Biochemist: What stands out at this site on the DUF6265 family protein from Chitinophagaceae?

Structural biologist: A phenylalanine on one of its strands, whose ring meets several side chains of the binder's fourth helix. These structures and binding outcomes are all predictions, with no measurements behind them.

Biochemist: Here is the target, which may be one domain of the protein: MKRALLSCVLTIFTTAVSGQGATDFPKLNWLEGSWKKMNTKPGRSGHEKWESITPSPMKGIGITLQGKDTVFWEKLELVVKEDAIYYVADVQGNKEPTWFKITSIGNNGFTCENDDHDFPKKIVYEKEDRKMKVTISGNGKSVGFLFEKG

And the starting 91-residue minibinder: NLEEEIEAIIKAIERFVKFDERLARKFRRFMREYRRLKRKGASPSAIAGMLKKVAAKLLEDDDDDDDEIDVDDYIFARLILAFIRLVAALQ

Computed backbone of the complex, before any changes:
Amino acid sequence: MKRALLSCVLTIFTTAVSGQGATDFPKLNWLEGSWKKMNTKPGRSGHEKWESITPSPMKGIGITLQGKDTVFWEKLELVVKEDAIYYVADVQGNKEPTWFKITSIGNNGFTCENDDHDFPKKIVYEKEDRKMKVTISGNGKSVGFLFEKG
Amino acid sequence: NLEEEIEAIIKAIERFVKFDERLARKFRRFMREYRRLKRKGASPSAIAGMLKKVAAKLLEDDDDDDDEIDVDDYIFARLILAFIRLVAALQ
Repeated sequence: MKRALLSCVLTIFTTAVSGQGATDFPKLNWLEGSWKKMNTKPGRSGHEKWESITPSPMKGIGITLQGKDTVFWEKLELVVKEDAIYYVADVQGNKEPTWFKITSIGNNGFTCENDDHDFPKKIVYEKEDRKMKVTISGNGKSVGFLFEKG
Repeated sequence: NLEEEIEAIIKAIERFVKFDERLARKFRRFMREYRRLKRKGASPSAIAGMLKKVAAKLLEDDDDDDDEIDVDDYIFARLILAFIRLVAALQ
């Protein structure tokens, strides 16, 4: 009785859609709008606001206030370059923007990374309902930011 | 100009640390060293180099086994690094 060799399965992962290519950019649409920073000390406030220019980029701004005074800011973008999606952070005081490549993307969040950056090396956005958590990490350390839509 | 940017970031840091005595004390130590180096006539690059060492020590003083950094400590570190970058650019 001859054993049938298992045919070489060409991996057609119709369920394994690419999670970080340019066609995945619409998965970021949930980010559009204004997100209020929730984990602040008294007298401190902040927000992160995103707007979309279809098909790209999305442009964001993060602001931290003490009373009515802005004390920290960052300019953010989500852009397509060379068939990949990048998170570009121009943080107050940086000489130039830092580019983080999206390495994982779904309908409720994304991960982006730059191993050459000192800190952070990794940024994770996670959405649940009207809440968003942003975690930045590297070198065994992390910072968590909590937001709520509106 | 760069001098105006340096004054602006000093004021931003002063406002940021206003209600946090631990960070306010760190900023006063940092500024005392900055002013000392300026009075001695050190070059902008020498000042920036020494301030990087001061900042690293000040930020490590609160280093513990906790992997999670407080948001305010992170922002303070970012503002201090921004200050140092502006000083280095004075050339």

How do they fit together?

Structural biologist: That ring is target F72, against binder I75, R78 and L79. Binder Y74 lies on a hydrophobic patch of target F119, I136, V143 and F145. Binder D72 forms salt bridges with target K41 and R44, and binder D67 and I69 pair backbone to backbone with target S142. Each variant is compared with the best design so far, the reference.

Biochemist: Is the R85S variant predicted to be a stronger binder?

Structural biologist: No, it should bind about as well. On helix 4, binder R85 rests against target K95, while serine only grazes target G93. That contact between positive side chains seems to contribute little.

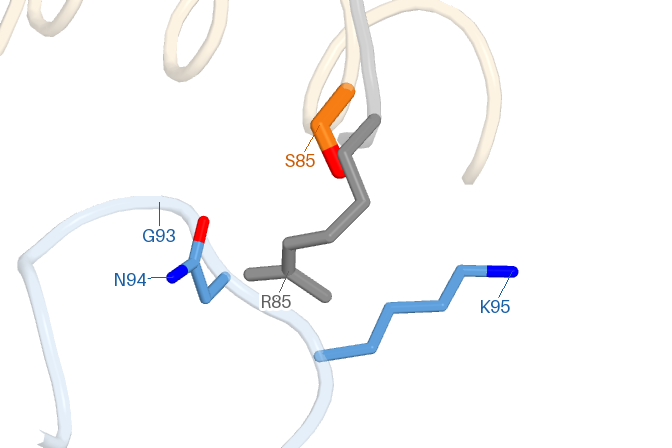
R85S near target G93, N94 and K95, with the old side chain gray, the new one orange and target residues blue. Only one of the repeated predictions is pictured each time, with dashes for its possible hydrogen bonds; some don't hold up in repeat predictions, and the text doesn't count them.

Biochemist: Would R15K with E68I make a stronger or a weaker candidate?

Structural biologist: Neither; the prediction is equivalent. Lysine on helix 1 keeps the arginine's packing and salt bridge with target D69. Binder position 68, in a loop, only brushes the target with either side chain.

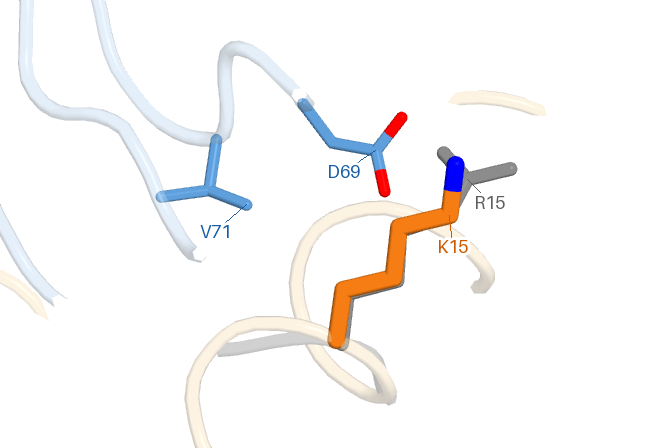
R15K with target D69 and V71.

Biochemist: Might R78M weaken predicted binding?

Structural biologist: Not weaker, just equivalent. Methionine gives up the arginine's hydrogen bond to target N94, stays against target F72 and adds target V91. Hydrophobic packing may offset the lost bond.

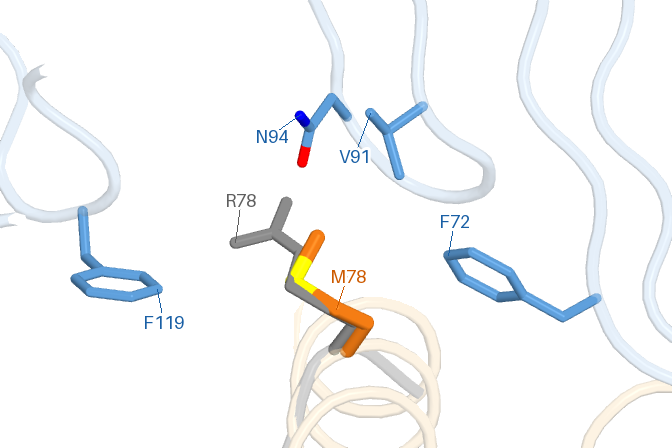
R78M among target F72, V91, N94 and F119.

Biochemist: Should I expect F16D with D67Y to leave binding intact, or change it?

Structural biologist: Expect a large change for the worse. On helix 1, binder F16 packs against target R44 and V71. Aspartate keeps the backbone hydrogen bond to R44 and adds a salt bridge, but loses that packing. In the loop, binder Y67 preserves the pairing with target S142 and adds contact with target G140 and K141. Losing the phenylalanine ring is a plausible cause, though the mutations aren't separated.

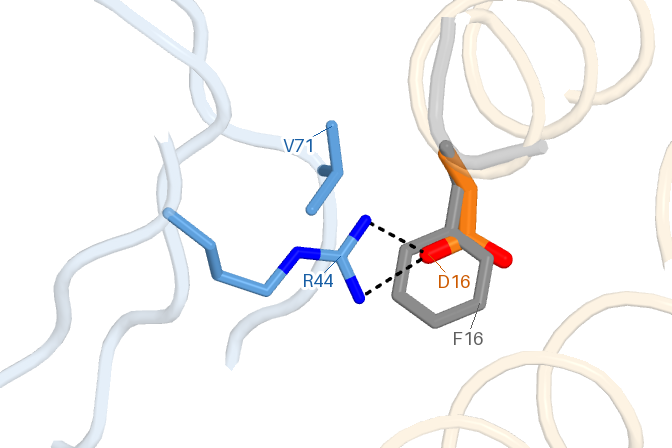
F16D with target R44 and V71.

Biochemist: Rank A12H with D72A against the reference. Which is predicted to bind more strongly?

Structural biologist: The reference. Histidine on helix 1 packs against and hydrogen-bonds to target V71 and Q92, which the alanine scarcely approaches. But binder A72 loses the salt bridges to target K41 and R44. I suspect that loss outweighs the new contacts, although the histidine could also be at fault.

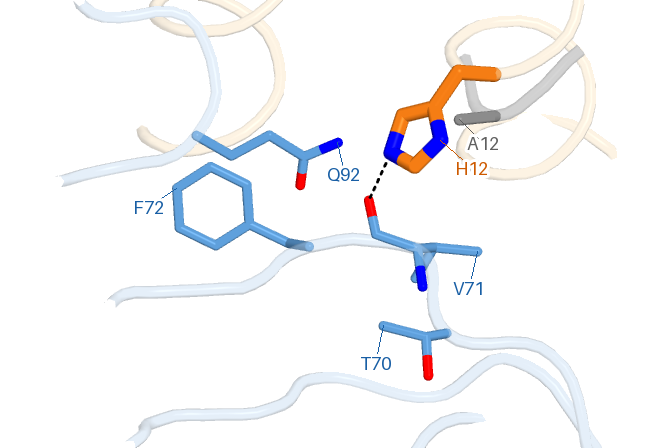
A12H beside target T70, V71, F72 and Q92.

Biochemist: Does L79F gain or lose predicted affinity?

Structural biologist: It gains, and becomes the reference. Binder L79 packs on target F72; phenylalanine keeps that contact and also meets target Q92. Binder R15 stops packing on target D69, and binder R78 on F72, but the larger aromatic side chain probably covers this surface better.

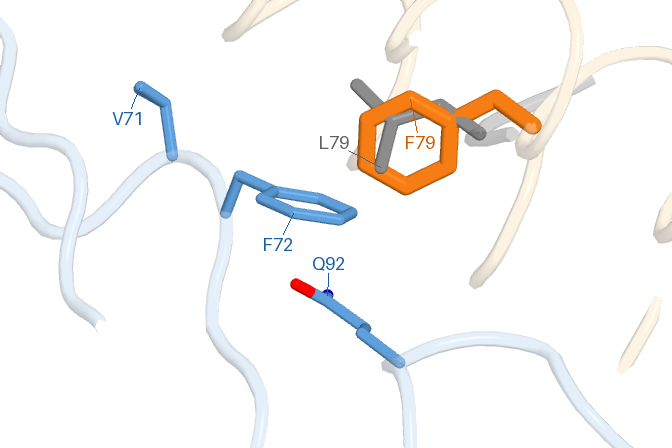
L79F with target V71, F72 and Q92.

Biochemist: Is a variant with I75E and F79L a stronger binder in the model?

Structural biologist: No, it's predicted to be weaker. Like the isoleucine, binder E75 touches target F72, and it adds a salt bridge to target K37 and a hydrogen bond to target T64. The restored leucine still reaches F72 and Q92, while binder R78 trades its bond to target N94 for a salt bridge with target E74. Undoing L79F probably hurts, and a charge beside F72 may too.

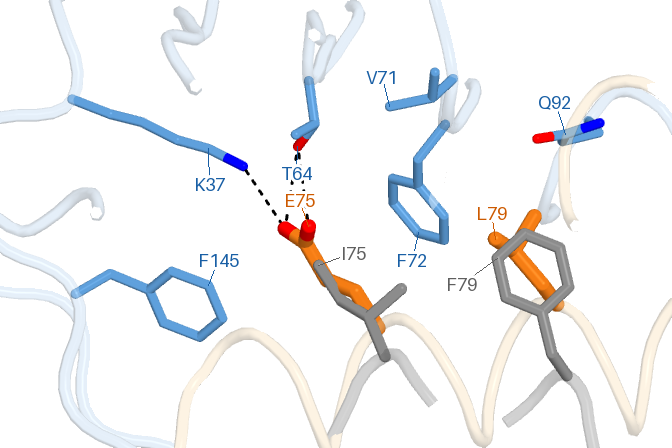
I75E and F79L with target K37, T64, F72 and Q92.

Biochemist: Would L81Y make a stronger or a weaker candidate?

Structural biologist: Weaker, the prediction suggests. In this pose neither leucine nor tyrosine at this helix 4 position holds a contact with the target, and binder R78 loses its hydrogen bond to target N94. The contacts explain little beyond that.

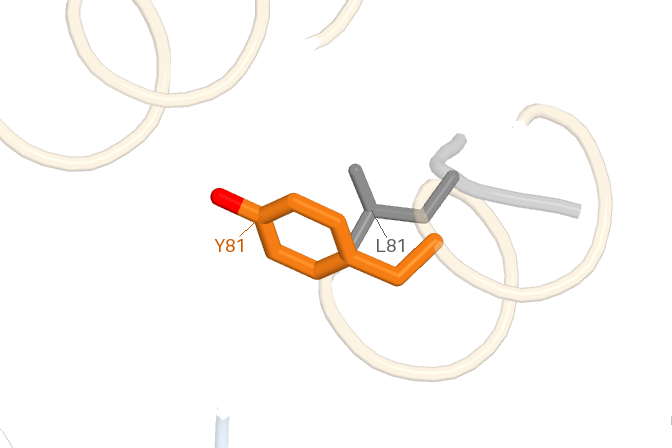
L81Y, with no target residue close enough to draw.

Biochemist: I wonder whether L59M makes a weaker binder.

Structural biologist: It's computed to be equivalent. Binder position 59, on helix 3, stays off the interface with either hydrophobic side chain.

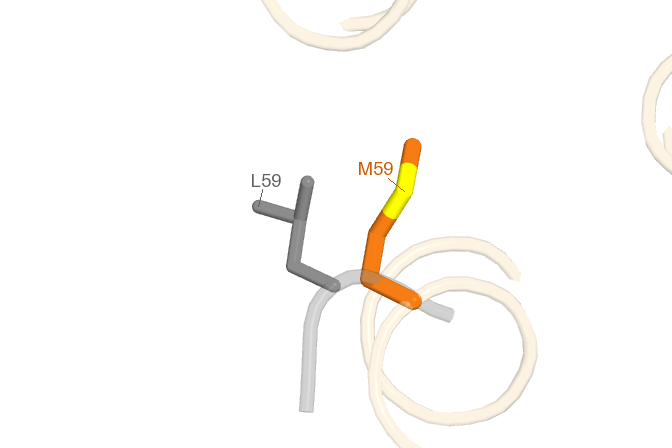
L59M, with no target residue within drawing range.

Biochemist: Should I expect R22V to preserve binding or alter it?

Structural biologist: The prediction leaves it intact. Binder R22, on helix 2, puts a positive charge near target K41, and valine makes no lasting contact. Any repulsion relieved is apparently too small to matter.

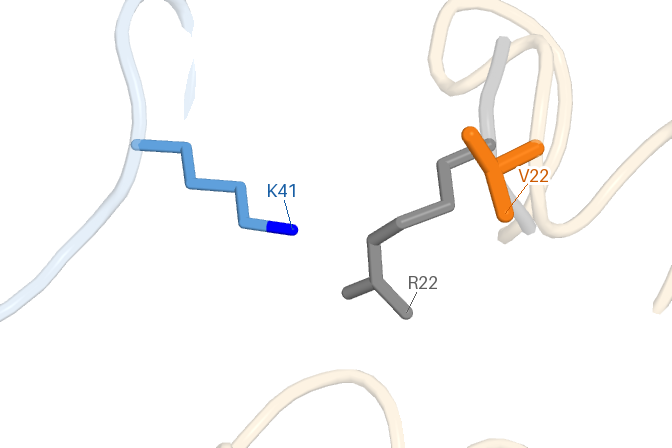
R22V and target K41.

Biochemist: Which ranks higher for predicted binding, V71W or the reference?

Structural biologist: The reference, by a wide margin. Binder V71, early in helix 4, packs on target F145. Tryptophan keeps that, leans on target K37 and hydrogen-bonds to target T64. However, binder D67 and I69 lose their backbone pairing with target S142, and I69 leaves target K141. The bulky ring seems to dislodge the neighbouring loop.

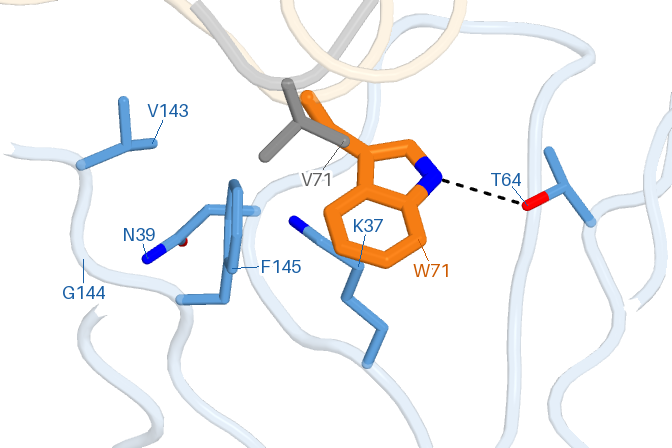
V71W near target K37, T64, V143 and F145.

Biochemist: Does V71E with L81Y gain or lose affinity?

Structural biologist: It gains predicted affinity, and both mutations go into the reference. Binder E71 retains the valine's packing on target F145 and adds a salt bridge to target K37. The pose shifts, and binder Y81 packs on target D118 and F119, where the leucine has no steady partner. Binder K52 also pairs with D118, binder I69 reaches F119 and binder E5 meets target N94, while binder F16 leaves target R44.

Since L81Y alone is predicted to hurt, the glutamate may favor a pose in which the tyrosine becomes useful. No variant tests V71E alone.

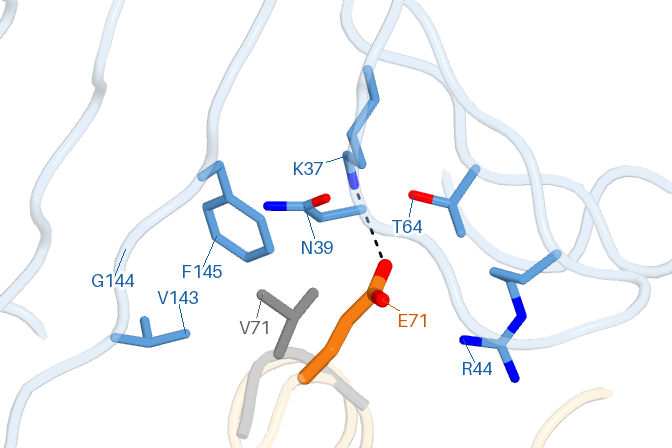
V71E with target K37, R44, T64 and F145.

Biochemist: Is the variant with L2H and I75R predicted to bind more strongly?

Structural biologist: No, far more weakly. On helix 1, binder L2 only skims target E96, and histidine makes no stable contact. Binder R75 stays on target F72 and hydrogen-bonds to target T64, but the pose moves, breaking the contacts of binder E5, K52 and I69 with target N94, D118 and F119. Both charged replacements for I75 occur in poorer variants, suggesting a hydrophobic preference, though each comes with another mutation.

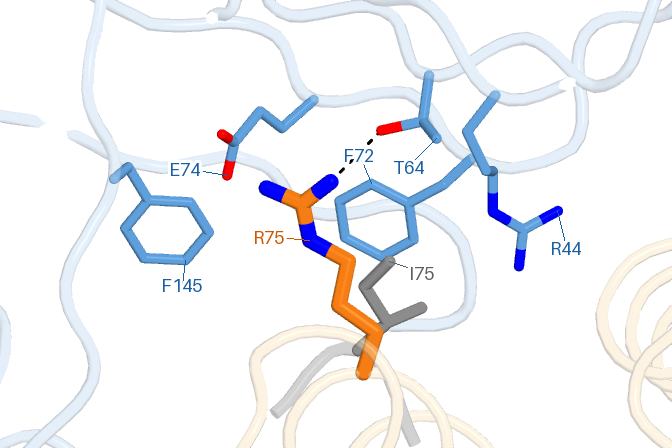
I75R among target R44, T64, F72, E74 and F145.

Biochemist: Would E71A with Y74W be a stronger or a weaker candidate?

Structural biologist: Much weaker, by the prediction. Binder A71 still touches target F145 but loses the salt bridge to target K37. Binder W74 meets the same hydrophobic patch as the tyrosine. Further along, binder A82 leaves target V91 and binder R85 loses its bond to the backbone of target E96. The missing charge is a likely contributor, but the larger ring may also unseat the helix.

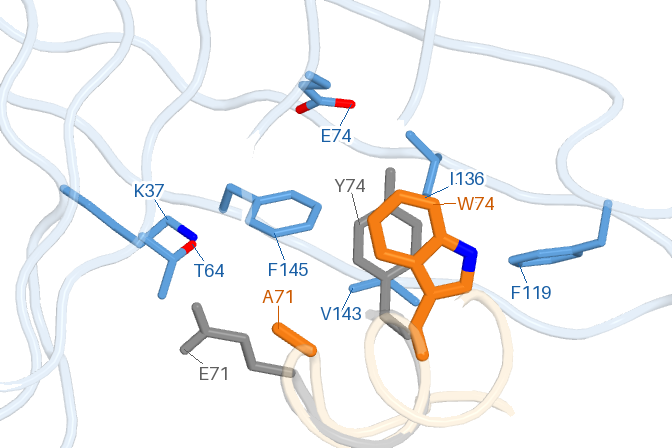
Y74W and E71A with target K37, F119, I136, V143 and F145.

Biochemist: Might E71K with R85H weaken binding?

Structural biologist: Yes, it's predicted to be far weaker. Binder K71 keeps target F145 and finds a salt bridge with target E74, but now lies against the like charge of target K37. Binder H85 bonds to target D118, replacing the arginine's hydrogen bonds to target E96 and T98. The pose shifts, and binder D67 loses its pairing with target S142. Charge reversal is a reasonable suspect, yet binder position 85 may matter more here than in the starting pose.

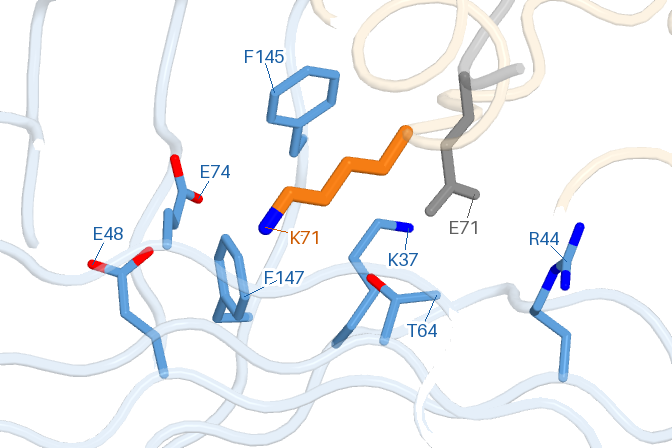
E71K near target K37, R44, E74 and F145.

Biochemist: Which design is best overall?

Structural biologist: The one carrying V71E, L79F and L81Y. Its interface is confidently modelled, and it is predicted to bind far better than the start.

Its sequence is: NLEEEIEAIIKAIERFVKFDERLARKFRRFMREYRRLKRKGASPSAIAGMLKKVAAKLLEDDDDDDDEIDEDDYIFARFIYAFIRLVAALQ

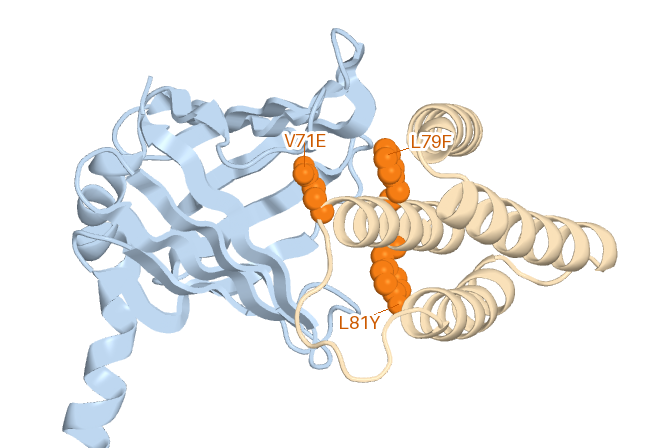
The final complex, with the target pale blue, the binder pale orange and side chains that differ from the start as orange spheres.

Biochemist: So what does this target want from a binder?

Structural biologist: The predictions favor a helix with acidic side chains at its start and hydrophobic ones along its face. Binder E71 pairs with target K37, and binder D72 with target K41 and R44. Binder Y74 covers the patch around target F119 and F145, while binder I75 and an aromatic F79 cover target F72. Binder Y81 suits target D118 and F119, but is favored only alongside E71. Binder F16 adds packing on target V71, and the loop before helix 4 pairs with the backbone of target S142.

The predictions argue against tryptophan at binder position 71. Less certainly, because the mutations come in pairs, they disfavor removing the acid at binder 71 or 72, placing a charge at 75, or swapping the ring at 16 for aspartate. New contacts tend not to pay when the acidic anchors or the backbone pairing are lost.